User: The target is acyl carrier protein from Sphingomonadales.

Target sequence: MTRDIESVVVEAIRKVAKLVDRDTALTRDTALIEEQLLDSIELLQLVMELEKAYGIEIPLEELAPENFADIGALARLVCRHLGGRAPER

Starting nanobody: EVQLVESGGGLVQPGGSLRLSCAASGYTVSNYVNGWYRQAPGKGREFVAAIFPTGWTLYADSVKGRFTISRDNSKNTVYLQMNSLRAEDTAVYYCAALGVRRRGQLYWGQGTQVTVSS

Predicted starting complex, target first:
């Protein structure tokens, strides 16, 4: 069992999001888009942090609203990709 | 090399409309996250809108319902339709392109001025 993916997602958010401070509560149900925690640059930086943390590649087609609805959704996206890496071409 | 050239800025009265264009070269717009940011004098750069390779769009709350980002892949161009303009929309608007795969390579245009004044 790897570390709690949701905890890693929270840490990555705090690293990249300039509008998130110590007082911002971040839970599984925290809405990433509706609460405007991330702009498009920060959202992509978040993806890259997660790819680095887990050694995975998240395909472009996964950059879709359902995968970024909340922290839980993003954690599930990461989880779906933990079992493999796409070959680079 | 990646190049982004904005156009369409100008002076407009409150309640008016403008359409900004960002002509891209050196990459295919549908393979990048393309966005618009703006910067008013003395302030930091502010997110406005983005369109993802999947077609997903994001907007800052301050522009939702008034601005629409779109792209025309055949022209390799990204647009920002700005309606119901307000004085607080006055800023230099920058087109941005952000690569997904490697380090999030970030490219900026030179900006186009939008002034909303009565």
């Amino acid at each position: 069992m790897t570390r709690d993916i949701e905890s890693v997602v929270v840490e990555a958010i705090r690293k990249v999001a300039k509008l998130v401070d110590r007082d911002t509560a971040l839970t599984r149900d925290t809405a990433l888009i509706e609460e405007q925690l991330l702009d498009s640059i920060e959202l992509l930086q978040l993806v890259m942090e997660l790819e680095k943390a887990y050694g995975i590649e998240i395909p472009l087609e996964e950059l879709a609203p359902e995968n970024f609805a909340d922290i839980g959704a993003l954690a599930r996206l990461v989880c779906r990709h933990l079992g493999g890496r796409a070959p680079e071409r | 090399e990646v190049q982004l050239v904005e156009s369409g800025g100008g002076l407009v009265q409150p309640g008016g409309s403008l359409r900004l264009s960002c002509a891209a070269s050196g990459y295919t717009v549908s393979n990048y996250v393309n966005g618009w940011y703006r910067q008013a004098p003395g302030k930091g750069r502010e997110f406005v809108a983005a369109i993802f390779p999947t077609g997903w769009t994001l907007y800052a709350d301050s522009v939702k319902g008034r601005f629409t980002i779109s792209r025309d892949n055949s022209k390799n161009t990204v647009y920002l339709q700005m309606n119901s303009l307000r004085a607080e929309d006055t800023a230099v608007y920058y087109c941005a392109a952000l690569g997904v795969r490697r380090r999030g390579q970030l490219y900026w245009g030179q900006g186009t001025q939008v002034t909303v004044s009565s």

Advisor: All structures and binding outcomes here are predictions, not measurements.

User: What do the binder edits V33L and W56V do?

Advisor: V33 in CDR1 touches target L44, and W56 in CDR2 lies against target I33, L43, L63, A64, P65 and F68. The design strongly underperforms the start in silico. No reliable pose emerges, plausibly because valine cannot cover tryptophan's hydrophobic patch, though V33L may contribute.

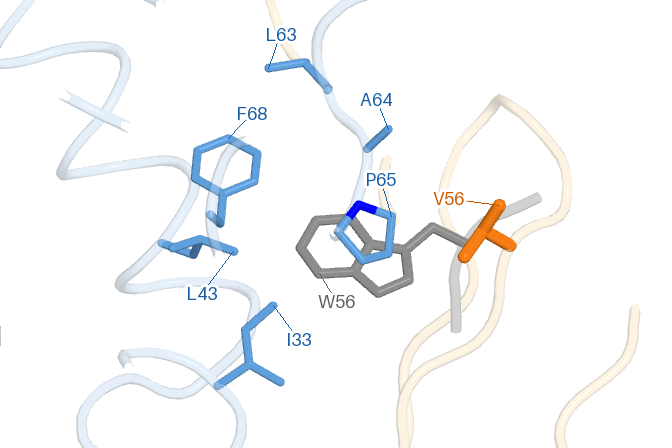
Binder edit W56V near target I33, P65 and F68, with the old side chain gray, the new orange and target residues blue. Here and below, any dashes link polar atoms that lie close in one sampled model; the discussion ignores those that don't recur across predictions.

User: What about L58P with R101L?

Advisor: L58 in CDR2 touches target I33, while R101 in CDR3 forms a salt bridge with target E57. The pair is predicted to be deleterious, and its placement is uncertain. Backbone strain from proline or the lost charge could be responsible.

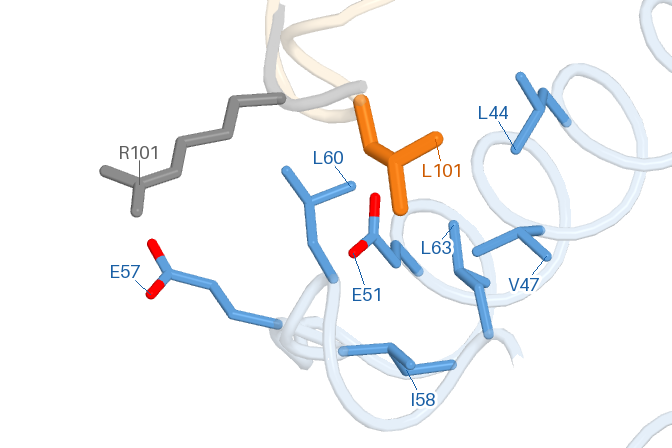
R101L near target E51, E57 and I58.

User: And F52L alone?

Advisor: F52 in CDR2 rests on target L43 and L63. This design underperforms in silico. Leucine only grazes both, suggesting that the aromatic ring's reach matters.

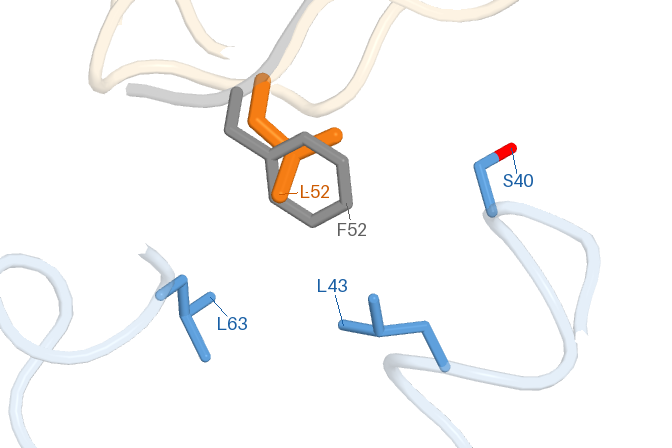
F52L beside target S40, L43 and L63.

User: How do L58A and L98F fare?

Advisor: L58 meets target I33, and L98 in CDR3 meets target I41 and L44. Together the edits are predicted to be strongly deleterious, leaving no dependable pose. Alanine may be too short, or phenylalanine too bulky.

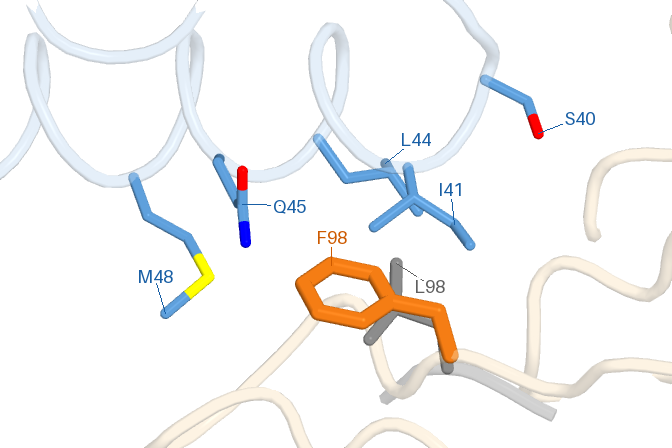
L98F near target I41, L44 and M48.

User: What about L98K with R103W?

Advisor: L98 contacts target I41 and L44, while R103 in CDR3 just brushes target M48. The prediction is neutral. K98 keeps only target L44, perhaps through its hydrocarbon stem, and W103 finds no lasting partner.

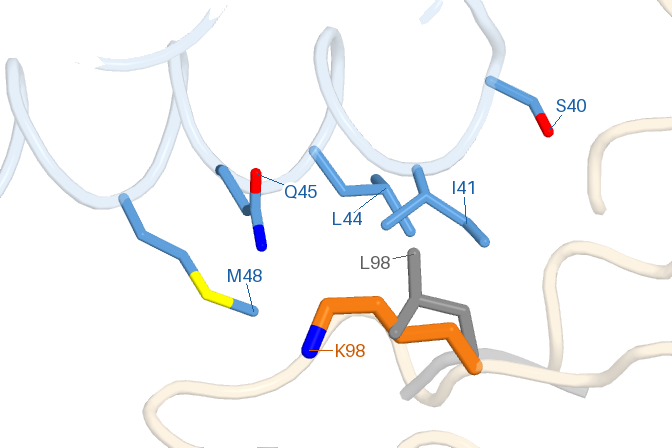
L98K near target I41, L44 and M48.

User: And S30R with L98E?

Advisor: S30 in CDR1 has no stable contact, and L98 touches target I41 and L44. This pair is also predicted to be neutral. R30 stays unengaged and E98 keeps target L44, so position 98 seems to tolerate long side chains of either charge. Binder R103 gains a salt bridge to target E51, possibly offsetting contacts lost by binder Y37.

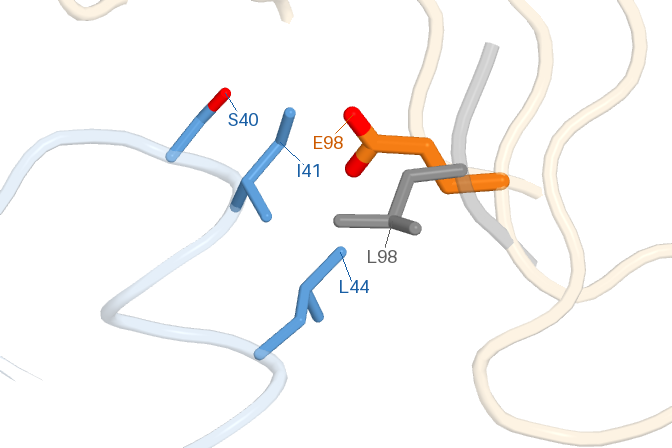
L98E beside target S40, I41 and L44.

User: What does W56F do?

Advisor: W56 spans the target patch that includes I33, P65 and F68. This single edit underperforms badly in silico, with no trustworthy pose. A smaller aromatic ring apparently cannot replace tryptophan's broad surface, which also fits the valine result.

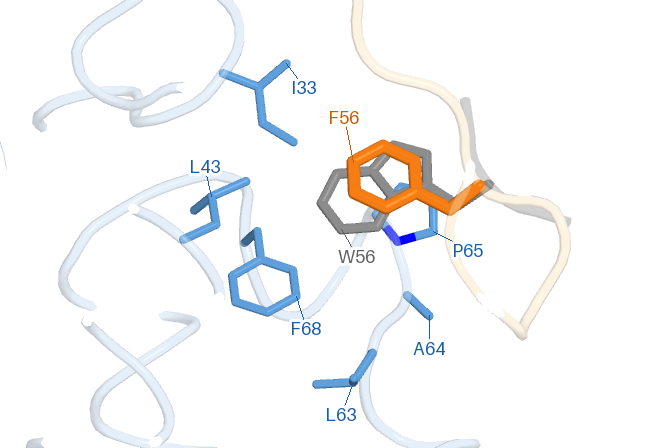
W56F among target I33, L43, P65 and F68.

User: How about P53V and T54V?

Advisor: In CDR2, P53 grazes target L60, while T54 touches target E61 and hydrogen-bonds to the target's L63 backbone. The design outperforms the start in silico and becomes the running best. V53 sits against target L60 and E61, V54 meets target E61 and A64, and binder Y32 gains target L60. Broader nonpolar packing may outweigh contacts lost elsewhere, though neither edit can be credited alone.

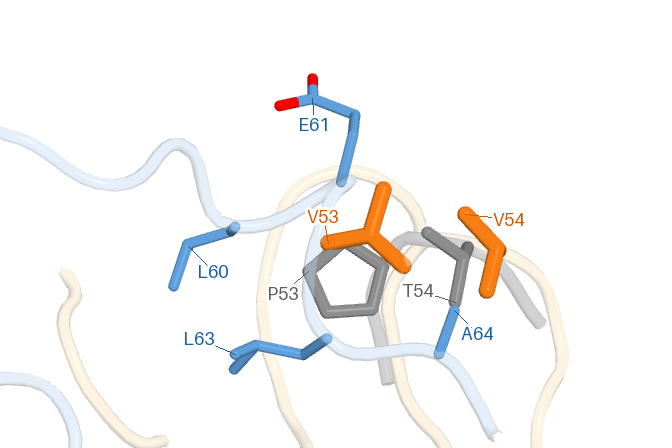
P53V and T54V with target L60, E61, L63 and A64.

User: What if F52Y and G99V are added?

Advisor: F52 now touches target S40, L43 and L63, and G99 in CDR3 skims target L44. The pair is predicted to be deleterious. Y52 keeps both leucines but loses target S40, while V99 has no persistent contact. The added hydroxyl or a stiffer loop might be the cost.

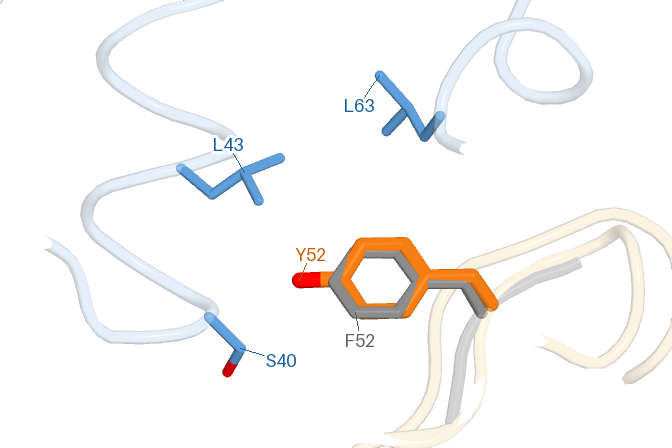
F52Y beside target S40, L43 and L63.

User: And L58Y?

Advisor: L58 contacts only target I33. The edit is predicted to be neutral and is not kept. Tyrosine adds target L38, D39 and L43, plus a hydrogen bond to the L38 backbone, so the contacts do not explain the unchanged result.

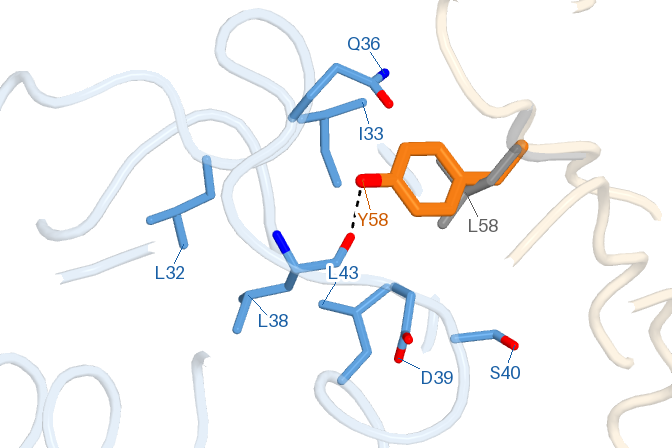
L58Y near target I33, L38, D39 and L43.

User: What happens with L106P?

Advisor: L106 in CDR3 leans on target I41. The edit is predicted to be beneficial and joins the running best. Proline retains that contact, binder V33 regains target L44, and binder R102 forms a salt bridge with target E57. Proline may hold the loop in a more suitable shape.

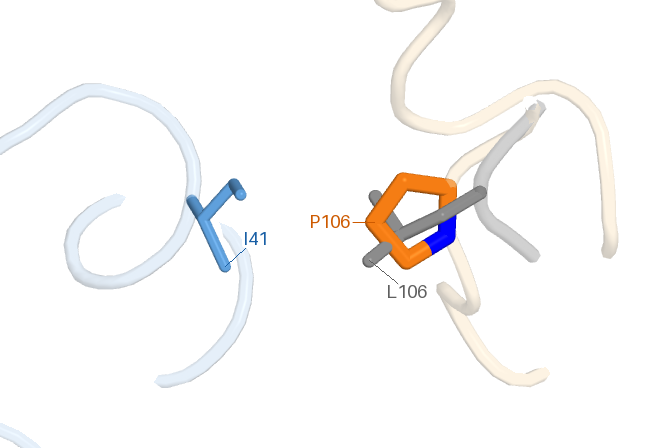
L106P beside target I41.

User: How do V33A and L58V compare?

Advisor: V33 touches target L44, and L58 touches target I33. In silico, the design underperforms the running best by a wide margin. Its pose is unresolved, but shortening both side chains could leave gaps.

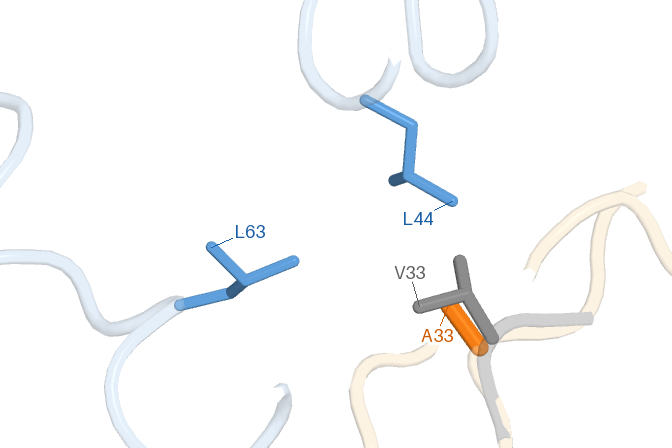
V33A near target L44 and L63, with the variant laid onto the earlier design's pose.

User: What about F52I with R102I?

Advisor: F52 lies on target L43 and L63, and R102 in CDR3 pairs with target E57. The prediction is strongly deleterious, without a reliable pose. Losing the ring, the charge or both may be responsible.

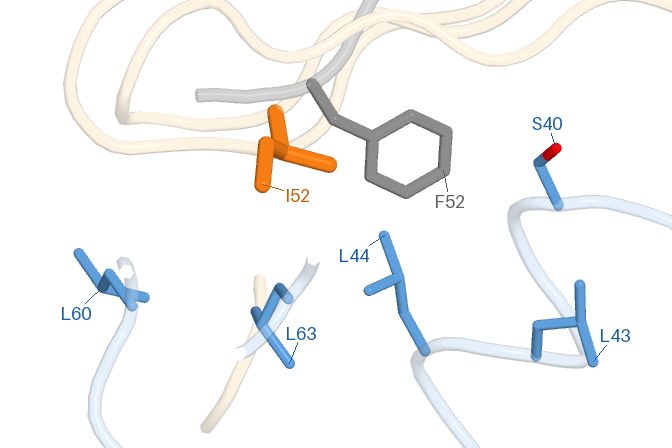
F52I near target L43, L44 and L63.

User: And G99R?

Advisor: G99 lightly brushes target L44 and L60. This edit underperforms sharply in silico. Arginine hardly engages target L44, binder Y32 loses target L60, and binder R102 loses its bridge to target E57. As G99V also hints, the loop may need glycine's small size or flexibility.

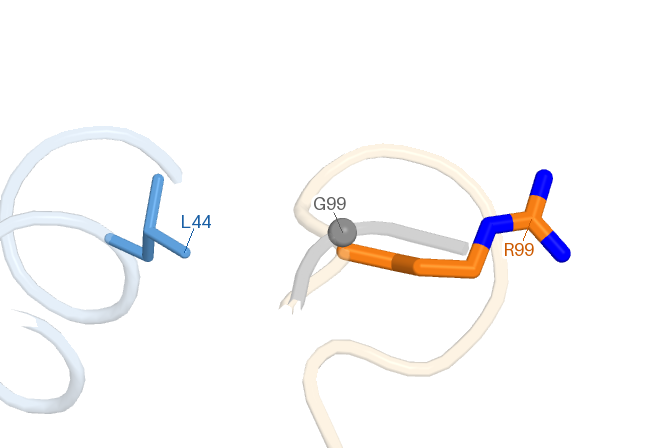
G99R beside target L44.

User: What do N31L and R102K do?

Advisor: N31 in CDR1 grazes target L60, and R102 bridges to target E57. They are predicted to be neutral and are not kept. L31 still only grazes its partner, while K102 has no stable contact, suggesting that this salt bridge is dispensable here.

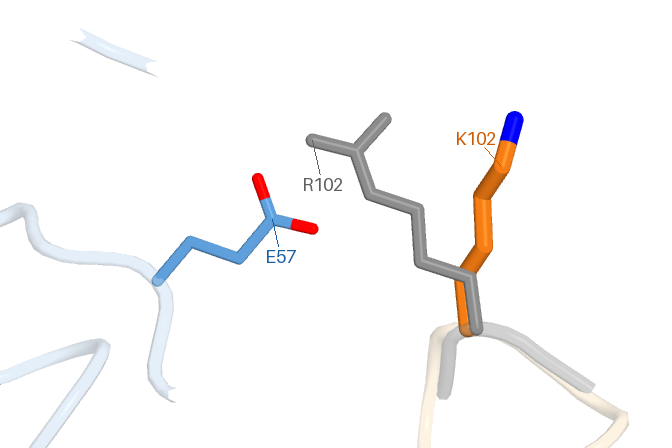
R102K near target E57.

User: How about L58Y with Y59T?

Advisor: L58 touches target I33, and its CDR2 neighbor Y59 scarcely reaches target Q36. This design outperforms the running best in silico and replaces it. Y58 contacts target I33, Q36, L38, D39 and L43 and hydrogen-bonds to the L38 backbone, while T59's backbone bonds to target Q36. L58Y made similar contacts without predicted benefit earlier, so the gain may depend on T59 or on the P106 now present.

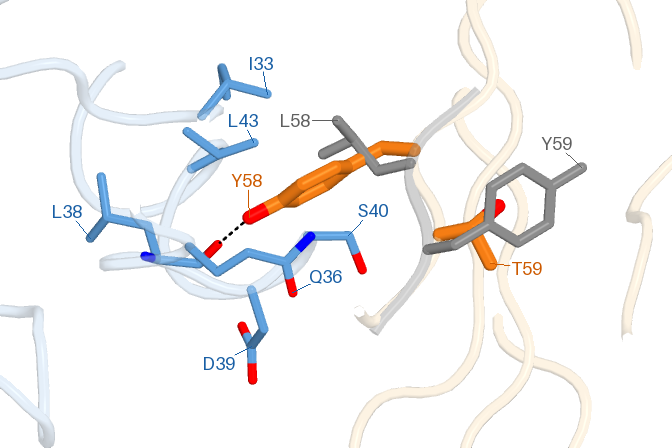
L58Y and Y59T with target I33, Q36, L38 and D39.

User: And Y58V with R102P?

Advisor: Y58 holds those contacts, while R102 now bridges to target E51 and E57 and bonds to the target's I58 backbone. The pair is predicted to be strongly deleterious. V58 keeps only target I33, P102 disengages, and binder T59 and D61 lose hydrogen bonds to target Q36. Losses at either site could explain it.

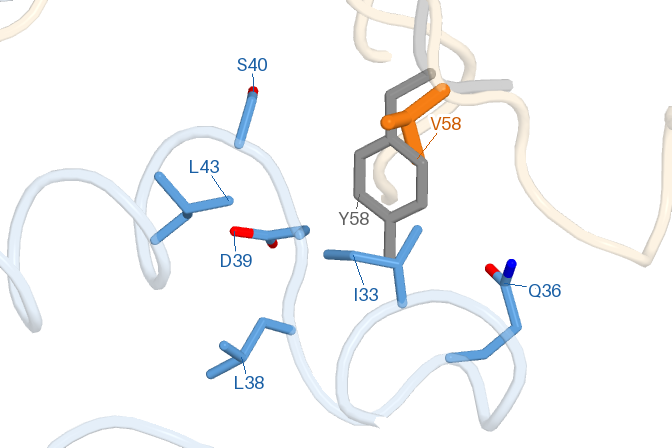
Y58V near target I33, Q36 and L38.

User: What does R103F do?

Advisor: R103 rests on target M48 and forms a salt bridge with target E51. The edit is neutral in silico and is not kept. Phenylalanine retains only target M48, so the bridge seems to add little.

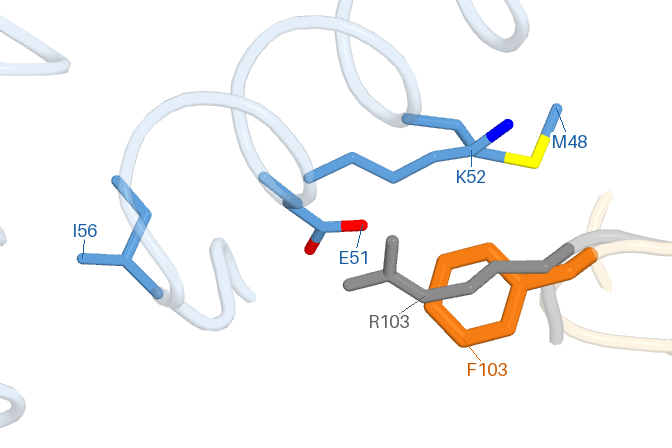
R103F near target M48, E51, K52 and I56.

User: Which design is best overall?

Advisor: The one carrying P53V, T54V, L58Y, Y59T and L106P, which far outperforms the start in silico.

Its sequence: EVQLVESGGGLVQPGGSLRLSCAASGYTVSNYVNGWYRQAPGKGREFVAAIFVVGWTYTADSVKGRFTISRDNSKNTVYLQMNSLRAEDTAVYYCAALGVRRRGQPYWGQGTQVTVSS

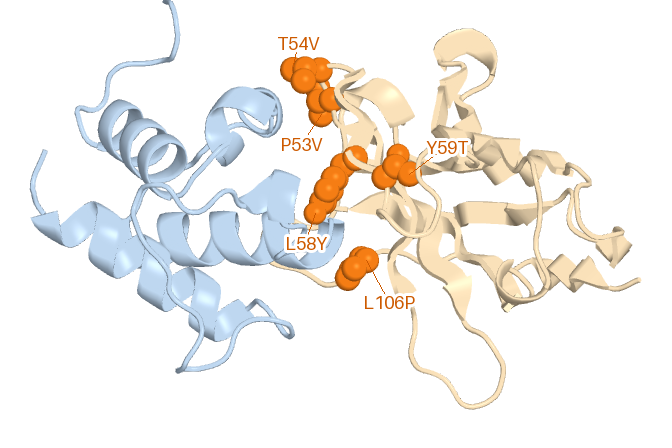
The final complex, with the target pale blue, the binder pale orange and side chains that differ from the start as orange spheres.

User: What does this target want from a binder?

Advisor: The predictions favor large aromatics in CDR2: W56 over target I33, L63, A64, P65 and F68, and F52 against target L63. They also favor valines together at binder positions 53 and 54, beside target L60, E61 and A64, and Y58 paired with T59 along the target loop containing Q36 and L38. Framework Y37, F47, D61 and W108 contact target Q36 and D39 through I41, though no edit tests them.

In CDR3, the predictions favor glycine at 99 and proline at 106, while position 98 tolerates charge and the salt bridges from 102 or 103 appear individually expendable. They argue against shrinking binder W56 or F52, adding bulk at 99 and, on evidence from paired edits only, placing small side chains at 58.